Engineer: The target is a sigma factor-like helix-turn-helix DNA-binding protein from Mycolicibacter, possibly just one domain of it.

Target sequence: MTTDDQARLRFDSASSALHRDLTPNRTTVAAALAQLSAEHRTLLHRAYYYGWSTEQIAVDLEIAEGSVKTQLHYALRTLQQTLRDMGPVP

Starting nanobody, numbered sequentially along the chain: QVQLVESGGGLVQPGGSLRLSCAASRSLDDVVVMGWYRQAPGKERESVASHLILGSTSYADSVKGRFTISRDNAKNTVYLQMNSLKPEDTAVYYCTTRYIGVGEESWGQGTQVTVSS

This is the structural model for those sequences.
Amino acid sequence: MTTDDQARLRFDSASSALHRDLTPNRTTVAAALAQLSAEHRTLLHRAYYYGWSTEQIAVDLEIAEGSVKTQLHYALRTLQQTLRDMGPVP
Amino acid sequence: QVQLVESGGGLVQPGGSLRLSCAASRSLDDVVVMGWYRQAPGKERESVASHLILGSTSYADSVKGRFTISRDNAKNTVYLQMNSLKPEDTAVYYCTTRYIGVGEESWGQGTQVTVSS
Repeated sequence: MTTDDQARLRFDSASSALHRDLTPNRTTVAAALAQLSAEHRTLLHRAYYYGWSTEQIAVDLEIAEGSVKTQLHYALRTLQQTLRDMGPVP
Repeated sequence: QVQLVESGGGLVQPGGSLRLSCAASRSLDDVVVMGWYRQAPGKERESVASHLILGSTSYADSVKGRFTISRDNAKNTVYLQMNSLKPEDTAVYYCTTRYIGVGEESWGQGTQVTVSS
């Protein structure tokens, strides 16, 4: 089961963004995710693919919610920058 | 709390086009999911288009090839381009977004699209 398959399982709760006519391809997304630290990848996986709030993530990982918020923001920005560096639009 | 305001709906002939706009009160930089739903009279609300920031764009089978979701971050606006419109596309269209780390999506008030000969 791929990362995209799990994202589709969360489809009804809302999904998707098309950044200025862009959609990153799946190979580029997987490569970008692989470049993140294990900690950042876990946070993004829970927030993005599971659709969890920072409170839910904090409870699940037993860390302060403020830390989740800070690190999730950095993880998302890091991922976005990595995608910009790797993944052109056709 | 983000507010979403849809616009661009209206009356259009079959075969026509409309572009719906959804203005967000907050930057779209942290949006990880965006979508459009519609509800026709007497029917359940259905997903029309959705896009995962890290993955796929998906469309209902009934609109594939005719509708395109997009956004303009400079304007904090999400779009739905609707081409080759059919009477069965008549509905109220709702914009949705979900920001990272927020467990629920935000919804707009909807905009009416009527496709009639």

Analyst: Every structure and outcome here comes from computation, and none reflects a measured affinity.

Engineer: What happens with R98→D and G103→S, both in the binder's CDR3?

Analyst: Predicted affinity is far lower, and no reliable pose emerges. R98 hydrogen-bonds to the backbone of target A47 and Y48, while G103 only grazes target G51, W52 and S53. Aspartate cannot donate those bonds, a plausible cause, but the swaps are not separated.

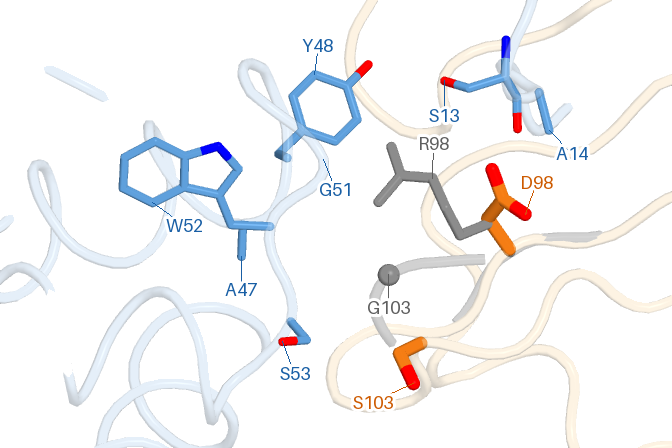
R98→D and G103→S on the earlier pose near target A47, Y48 and W52, with old side chains gray, new ones orange and target residues blue. These views use one predicted model apiece and draw its polar contacts as dashes; a bond that most other predictions lack is treated as absent in the text.

Engineer: And I53→T, in CDR2?

Analyst: This too gives a much lower predicted affinity, with no dependable pose. I53 packs against target Y48. Threonine is smaller and more polar, so it probably covers that aromatic ring poorly.

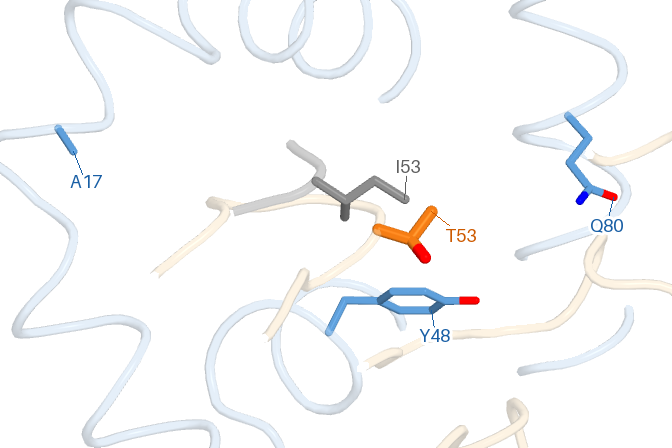
I53→T with target A17, Y48 and Q80.

Engineer: What about I53→V together with V102→R in CDR3?

Analyst: Predicted affinity falls sharply, and the binder cannot be placed with confidence. Valine shortens the side chain resting on target Y48, while arginine adds bulk and charge where V102 skims target W52 and S53. Either could be responsible.

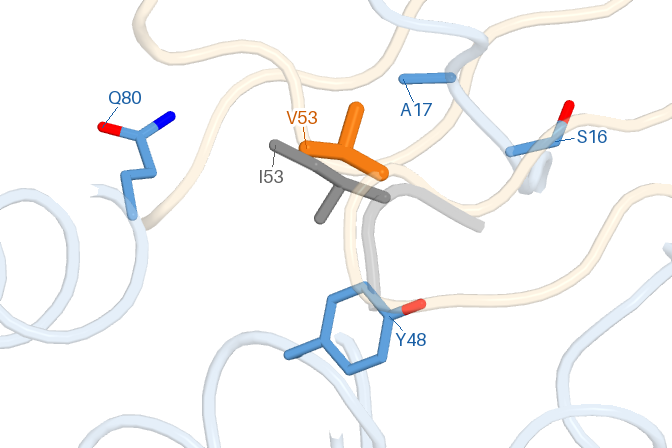
I53→V on the earlier pose, near target A17, Y48 and Q80.

Engineer: How does D29→P in CDR1 fare?

Analyst: It is far lower in predicted affinity and has no trustworthy pose. D29 makes a backbone hydrogen bond to target Q80. Proline restricts the backbone and lacks an amide hydrogen, so it may disrupt the geometry of that bond.

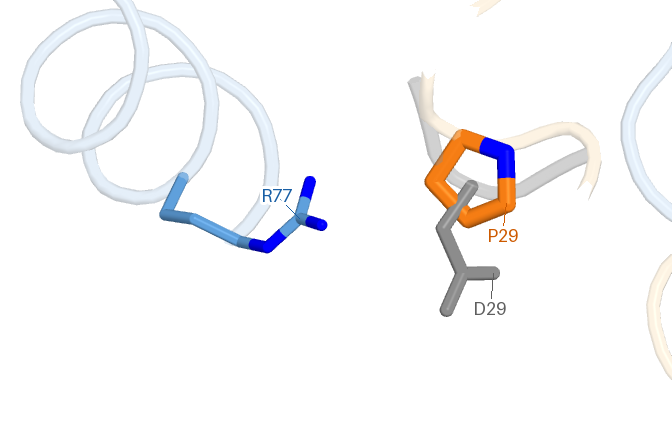
D29→P on the earlier pose, beside target R77.

Engineer: What does G55→E do in CDR2?

Analyst: Predicted affinity is higher, so this candidate becomes the baseline. Glycine brushes target T23, P24 and Y48, and glutamate only brushes T23 and Y48. The pose shifts, with binder I100 gaining packing on Y48 and I53 losing it. The glutamate's own contacts do not explain the gain.

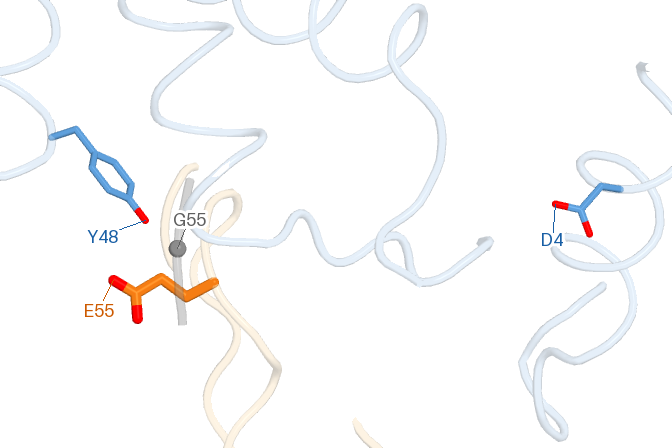
G55→E with target D4 and Y48.

Engineer: With E55 in place, what about T57→L in CDR2 and I100→V in CDR3?

Analyst: The pair has a far lower predicted affinity and no convincing pose. T57 has no consistent target contact, whereas I100 packs against target A47, Y48, L72 and L76. Trimming it could loosen that hydrophobic cluster, though L57 may also contribute.

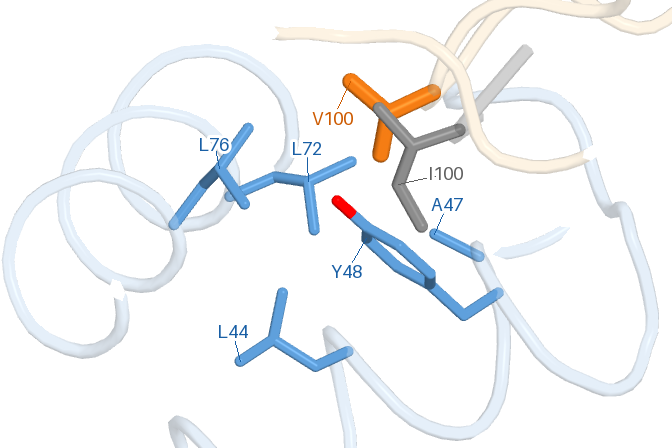
I100→V among target A47, Y48, L72 and L76.

Engineer: And T57→P alone?

Analyst: Predicted affinity is lower. Neither residue holds a contact with the target, so proline presumably acts through the loop's shape. In the shifted pose, binder L52 packs on target Y49 and E55 hydrogen-bonds to it, but binder V32 loses its packing on target L76.

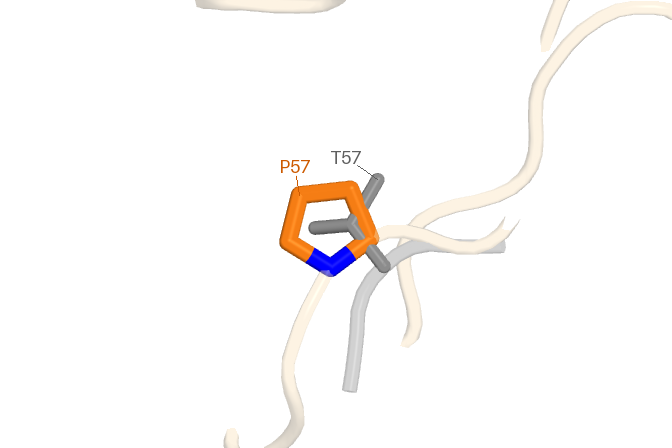
T57→P, with the old binder laid onto the new pose and no target residue near enough to draw.

Engineer: Suppose I53→T comes with E55→L?

Analyst: That leaves predicted affinity far lower, without a reliable pose. In this baseline, I53 lightly touches target P24, Y48, L76 and Q80, and E55 grazes T23 and Y48. T53 was already damaging alone, so leucine's share is unclear.

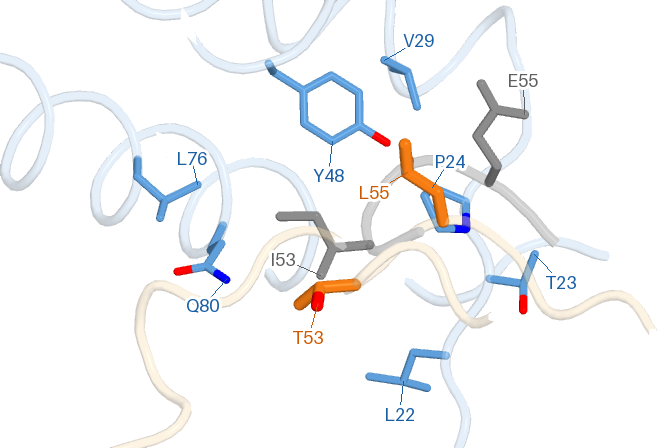
I53→T and E55→L on the earlier pose, near target T23, P24, Y48 and L76.

Engineer: What about L52→I in CDR2?

Analyst: Predicted affinity drops steeply, and no pose is dependable. L52 makes only glancing contact with target Y48, which hardly explains so large a loss. Isoleucine branches closer to the backbone and may favor a different loop shape.

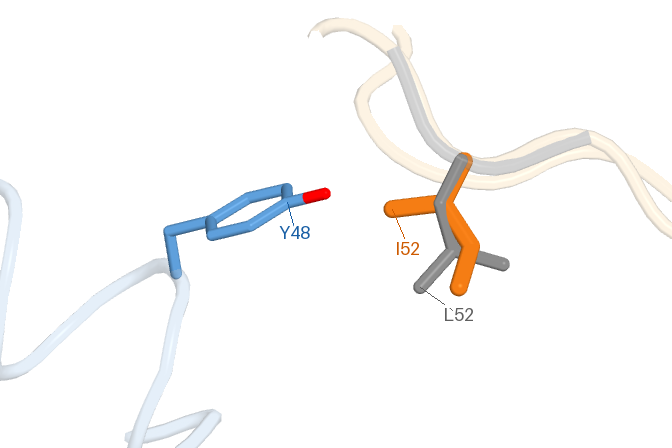
L52→I on the earlier pose, beside target Y48.

Engineer: How does D29→W compare?

Analyst: Predicted affinity is about the same, so the baseline stays. D29 now only grazes target Q80, whereas tryptophan packs along the target helix at H73, L76 and R77 and makes a backbone hydrogen bond to Q80. As the pose moves, binder I53 regains packing on target Y48, but I100 loses it and binder D30 loses a hydrogen bond to H73. The gains and losses may cancel.

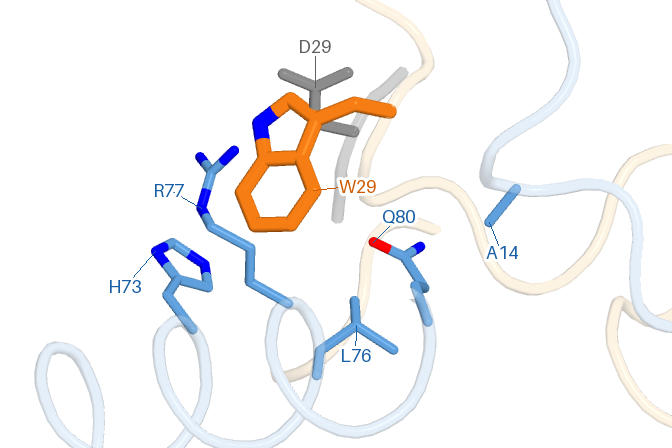
D29→W with target H73, L76, R77 and Q80.

Engineer: And L52→P?

Analyst: This raises predicted affinity, and P52 joins E55 in the baseline. Where leucine skimmed target Y48, proline packs against target R10 and F11 in a shifted pose. Its ring offers a compact nonpolar surface and may hold CDR2 in a useful shape. Given the isoleucine result, geometry seems to matter more here than hydrophobicity alone.

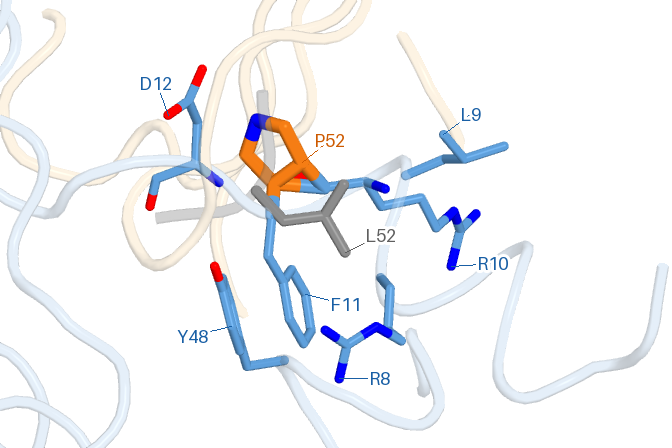
L52→P with target R10, F11 and Y48.

Engineer: What does L54→Q in CDR2 do?

Analyst: Predicted affinity is much lower. L54 packs against target V29, Y48 and L79 and makes a backbone hydrogen bond to Y48. Glutamine gives these up and rests on target L83, although binder E55 gains a hydrogen bond to Y48 as the pose shifts. A polar amide seems ill suited to this hydrophobic patch.

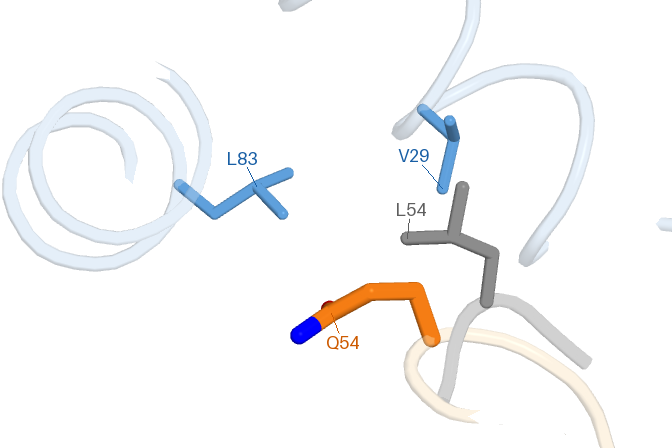
L54→Q near target V29 and L83, with the old binder laid onto the new pose.

Engineer: What if D29→W is paired with I53→F?

Analyst: Predicted affinity is higher, and both swaps enter the baseline. The old residues touch the target only lightly. W29 again packs on target H73, L76 and R77, with a backbone hydrogen bond to Q80, and F53 packs on Y48 and L76. The pose adjusts, bringing binder P52 against Y48 and costing D30 its bond to H73.

Larger rings plausibly cover this surface better. W29 alone made no clear difference earlier, but that was before P52, and F53 never appears alone, so the credit belongs to the pair.

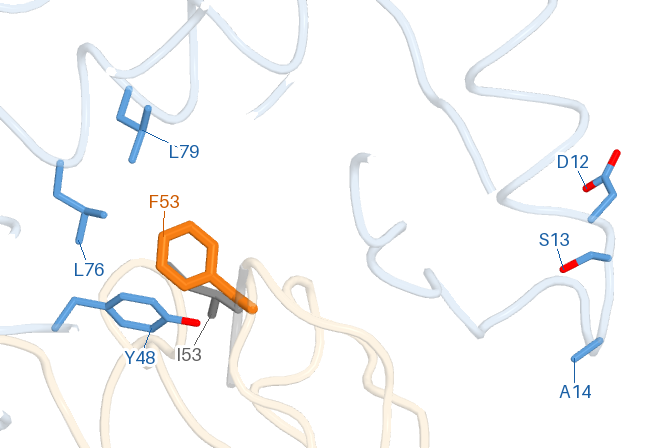
I53→F with target Y48, L76 and L79.

Engineer: How about L54→Y?

Analyst: It comes out far lower in predicted affinity. Tyrosine still packs on target V29, Y48 and L79, but the backbone hydrogen bond to Y48 disappears. In the altered pose, binder P52 loses packing on Y48, and F53 loses it on both Y48 and L76. The bigger ring may push its neighbors out of place.

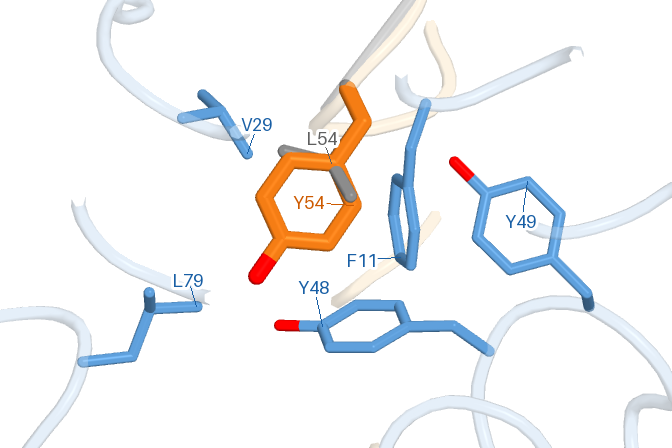
L54→Y near target V29, Y48 and L79, with the old binder laid onto the new pose.

Engineer: And L54→F, without the hydroxyl?

Analyst: Again, predicted affinity is far lower. Phenylalanine keeps leucine's packing partners and the backbone bond, yet binder P52 and F53 lose the same contacts as with tyrosine, with F53 moving onto target Q80. Taken with glutamine, this suggests the site needs both leucine's nonpolar character and its size.

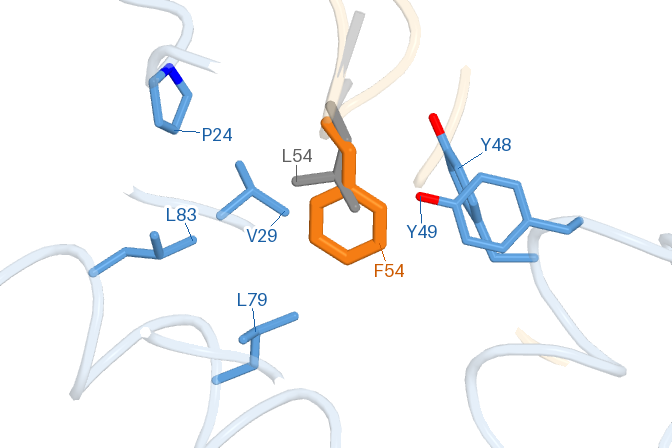
L54→F with target V29, Y48, L79 and L83.

Engineer: What happens with V32→K in CDR1?

Analyst: The swap lowers predicted affinity. Valine packs on target Y48 and L76. Lysine keeps Y48 and hydrogen-bonds to its backbone, but leaves L76. The pose shifts: binder W29 and F53 gain packing on target Q80, and E55 bonds to Y48. However, binder P52 comes off Y48, and both R98's bond to target A47 and I100's packing there vanish. The long, charged side chain seems to disturb more than it adds.

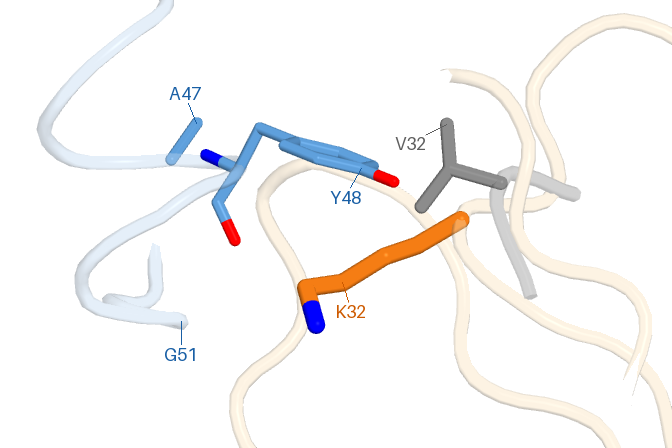
V32→K near target A47, Y48 and G51, with the old binder laid onto the new pose.

Engineer: What about D30→N, also in CDR1?

Analyst: Predicted affinity is lower here. Aspartate only grazes target H73 and L76, while neutral asparagine packs on L76. The pose moves and binder W29 loses its packing on both, so the new contact may come at the tryptophan's expense.

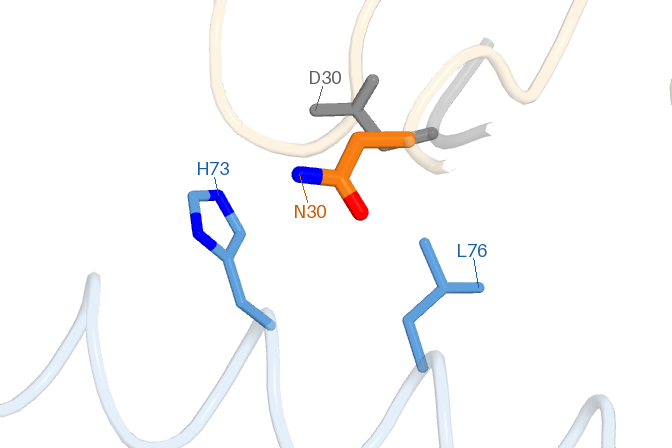
D30→N with target H73 and L76.

Engineer: And S56→N in CDR2?

Analyst: Predicted affinity is essentially unchanged, and the baseline keeps serine. Both small polar residues just brush target T23, which may explain the tolerance. Binder F53 picks up packing on target L79 as the pose shifts, without evident benefit.

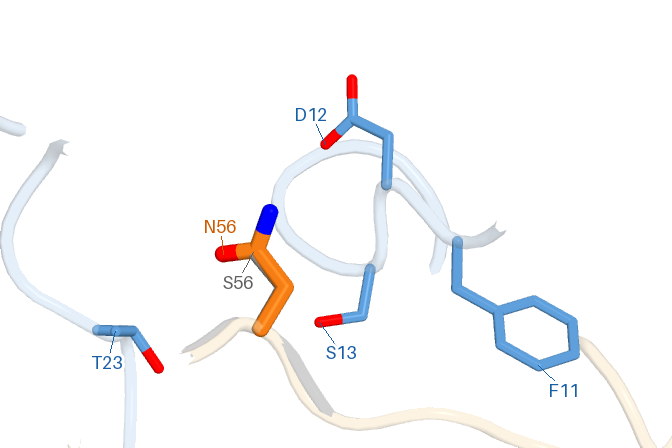
S56→N near target F11, D12, S13 and T23, with the old binder laid onto the new pose.

Engineer: Which design comes out best overall?

Analyst: The one carrying D29→W, L52→P, I53→F and G55→E. Its predicted affinity is far higher than the starting nanobody's, and its interface is modelled with confidence.

Final sequence: QVQLVESGGGLVQPGGSLRLSCAASRSLWDVVVMGWYRQAPGKERESVASHPFLESTSYADSVKGRFTISRDNAKNTVYLQMNSLKPEDTAVYYCTTRYIGVGEESWGQGTQVTVSS

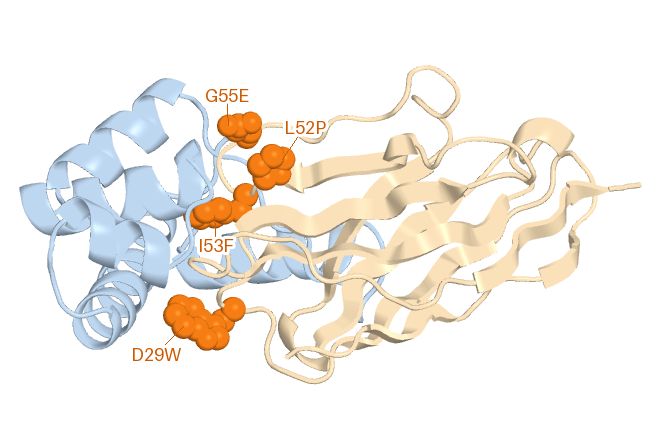
The final complex, with the target pale blue, the binder pale orange and side chains that differ from the start as orange spheres.

Engineer: So what does this target want from a binder?

Analyst: The predictions favor nonpolar side chains fitted around target Y48 and L76. Binder V32, P52, F53, L54 and I100 all pack on Y48, and V32, F53 and I100 also reach L76. Position 54 favors leucine, which extends to target V29 and L79. Aromatic rings at binder 29 and 53 do well together, with W29 lying along target H73, L76 and R77.

Hydrogen bonds involving the backbone frame that core: binder R98 to target A47 and Y48, L54 to Y48, W29 to Q80, and G101 to target T54. At the binder's edge, the predictions prefer glutamate to glycine at 55 and aspartate to asparagine at 30, and accept serine or asparagine at 56.

They disfavor proline at binder 29 or 57, lysine at 32, isoleucine at 52, threonine at 53, and glutamine or the tested aromatics at 54. R98 and I100 look worth keeping, though each changes only alongside another swap. Above all, they favor side chains that add contact while leaving their neighbors seated on target Y48 and L76.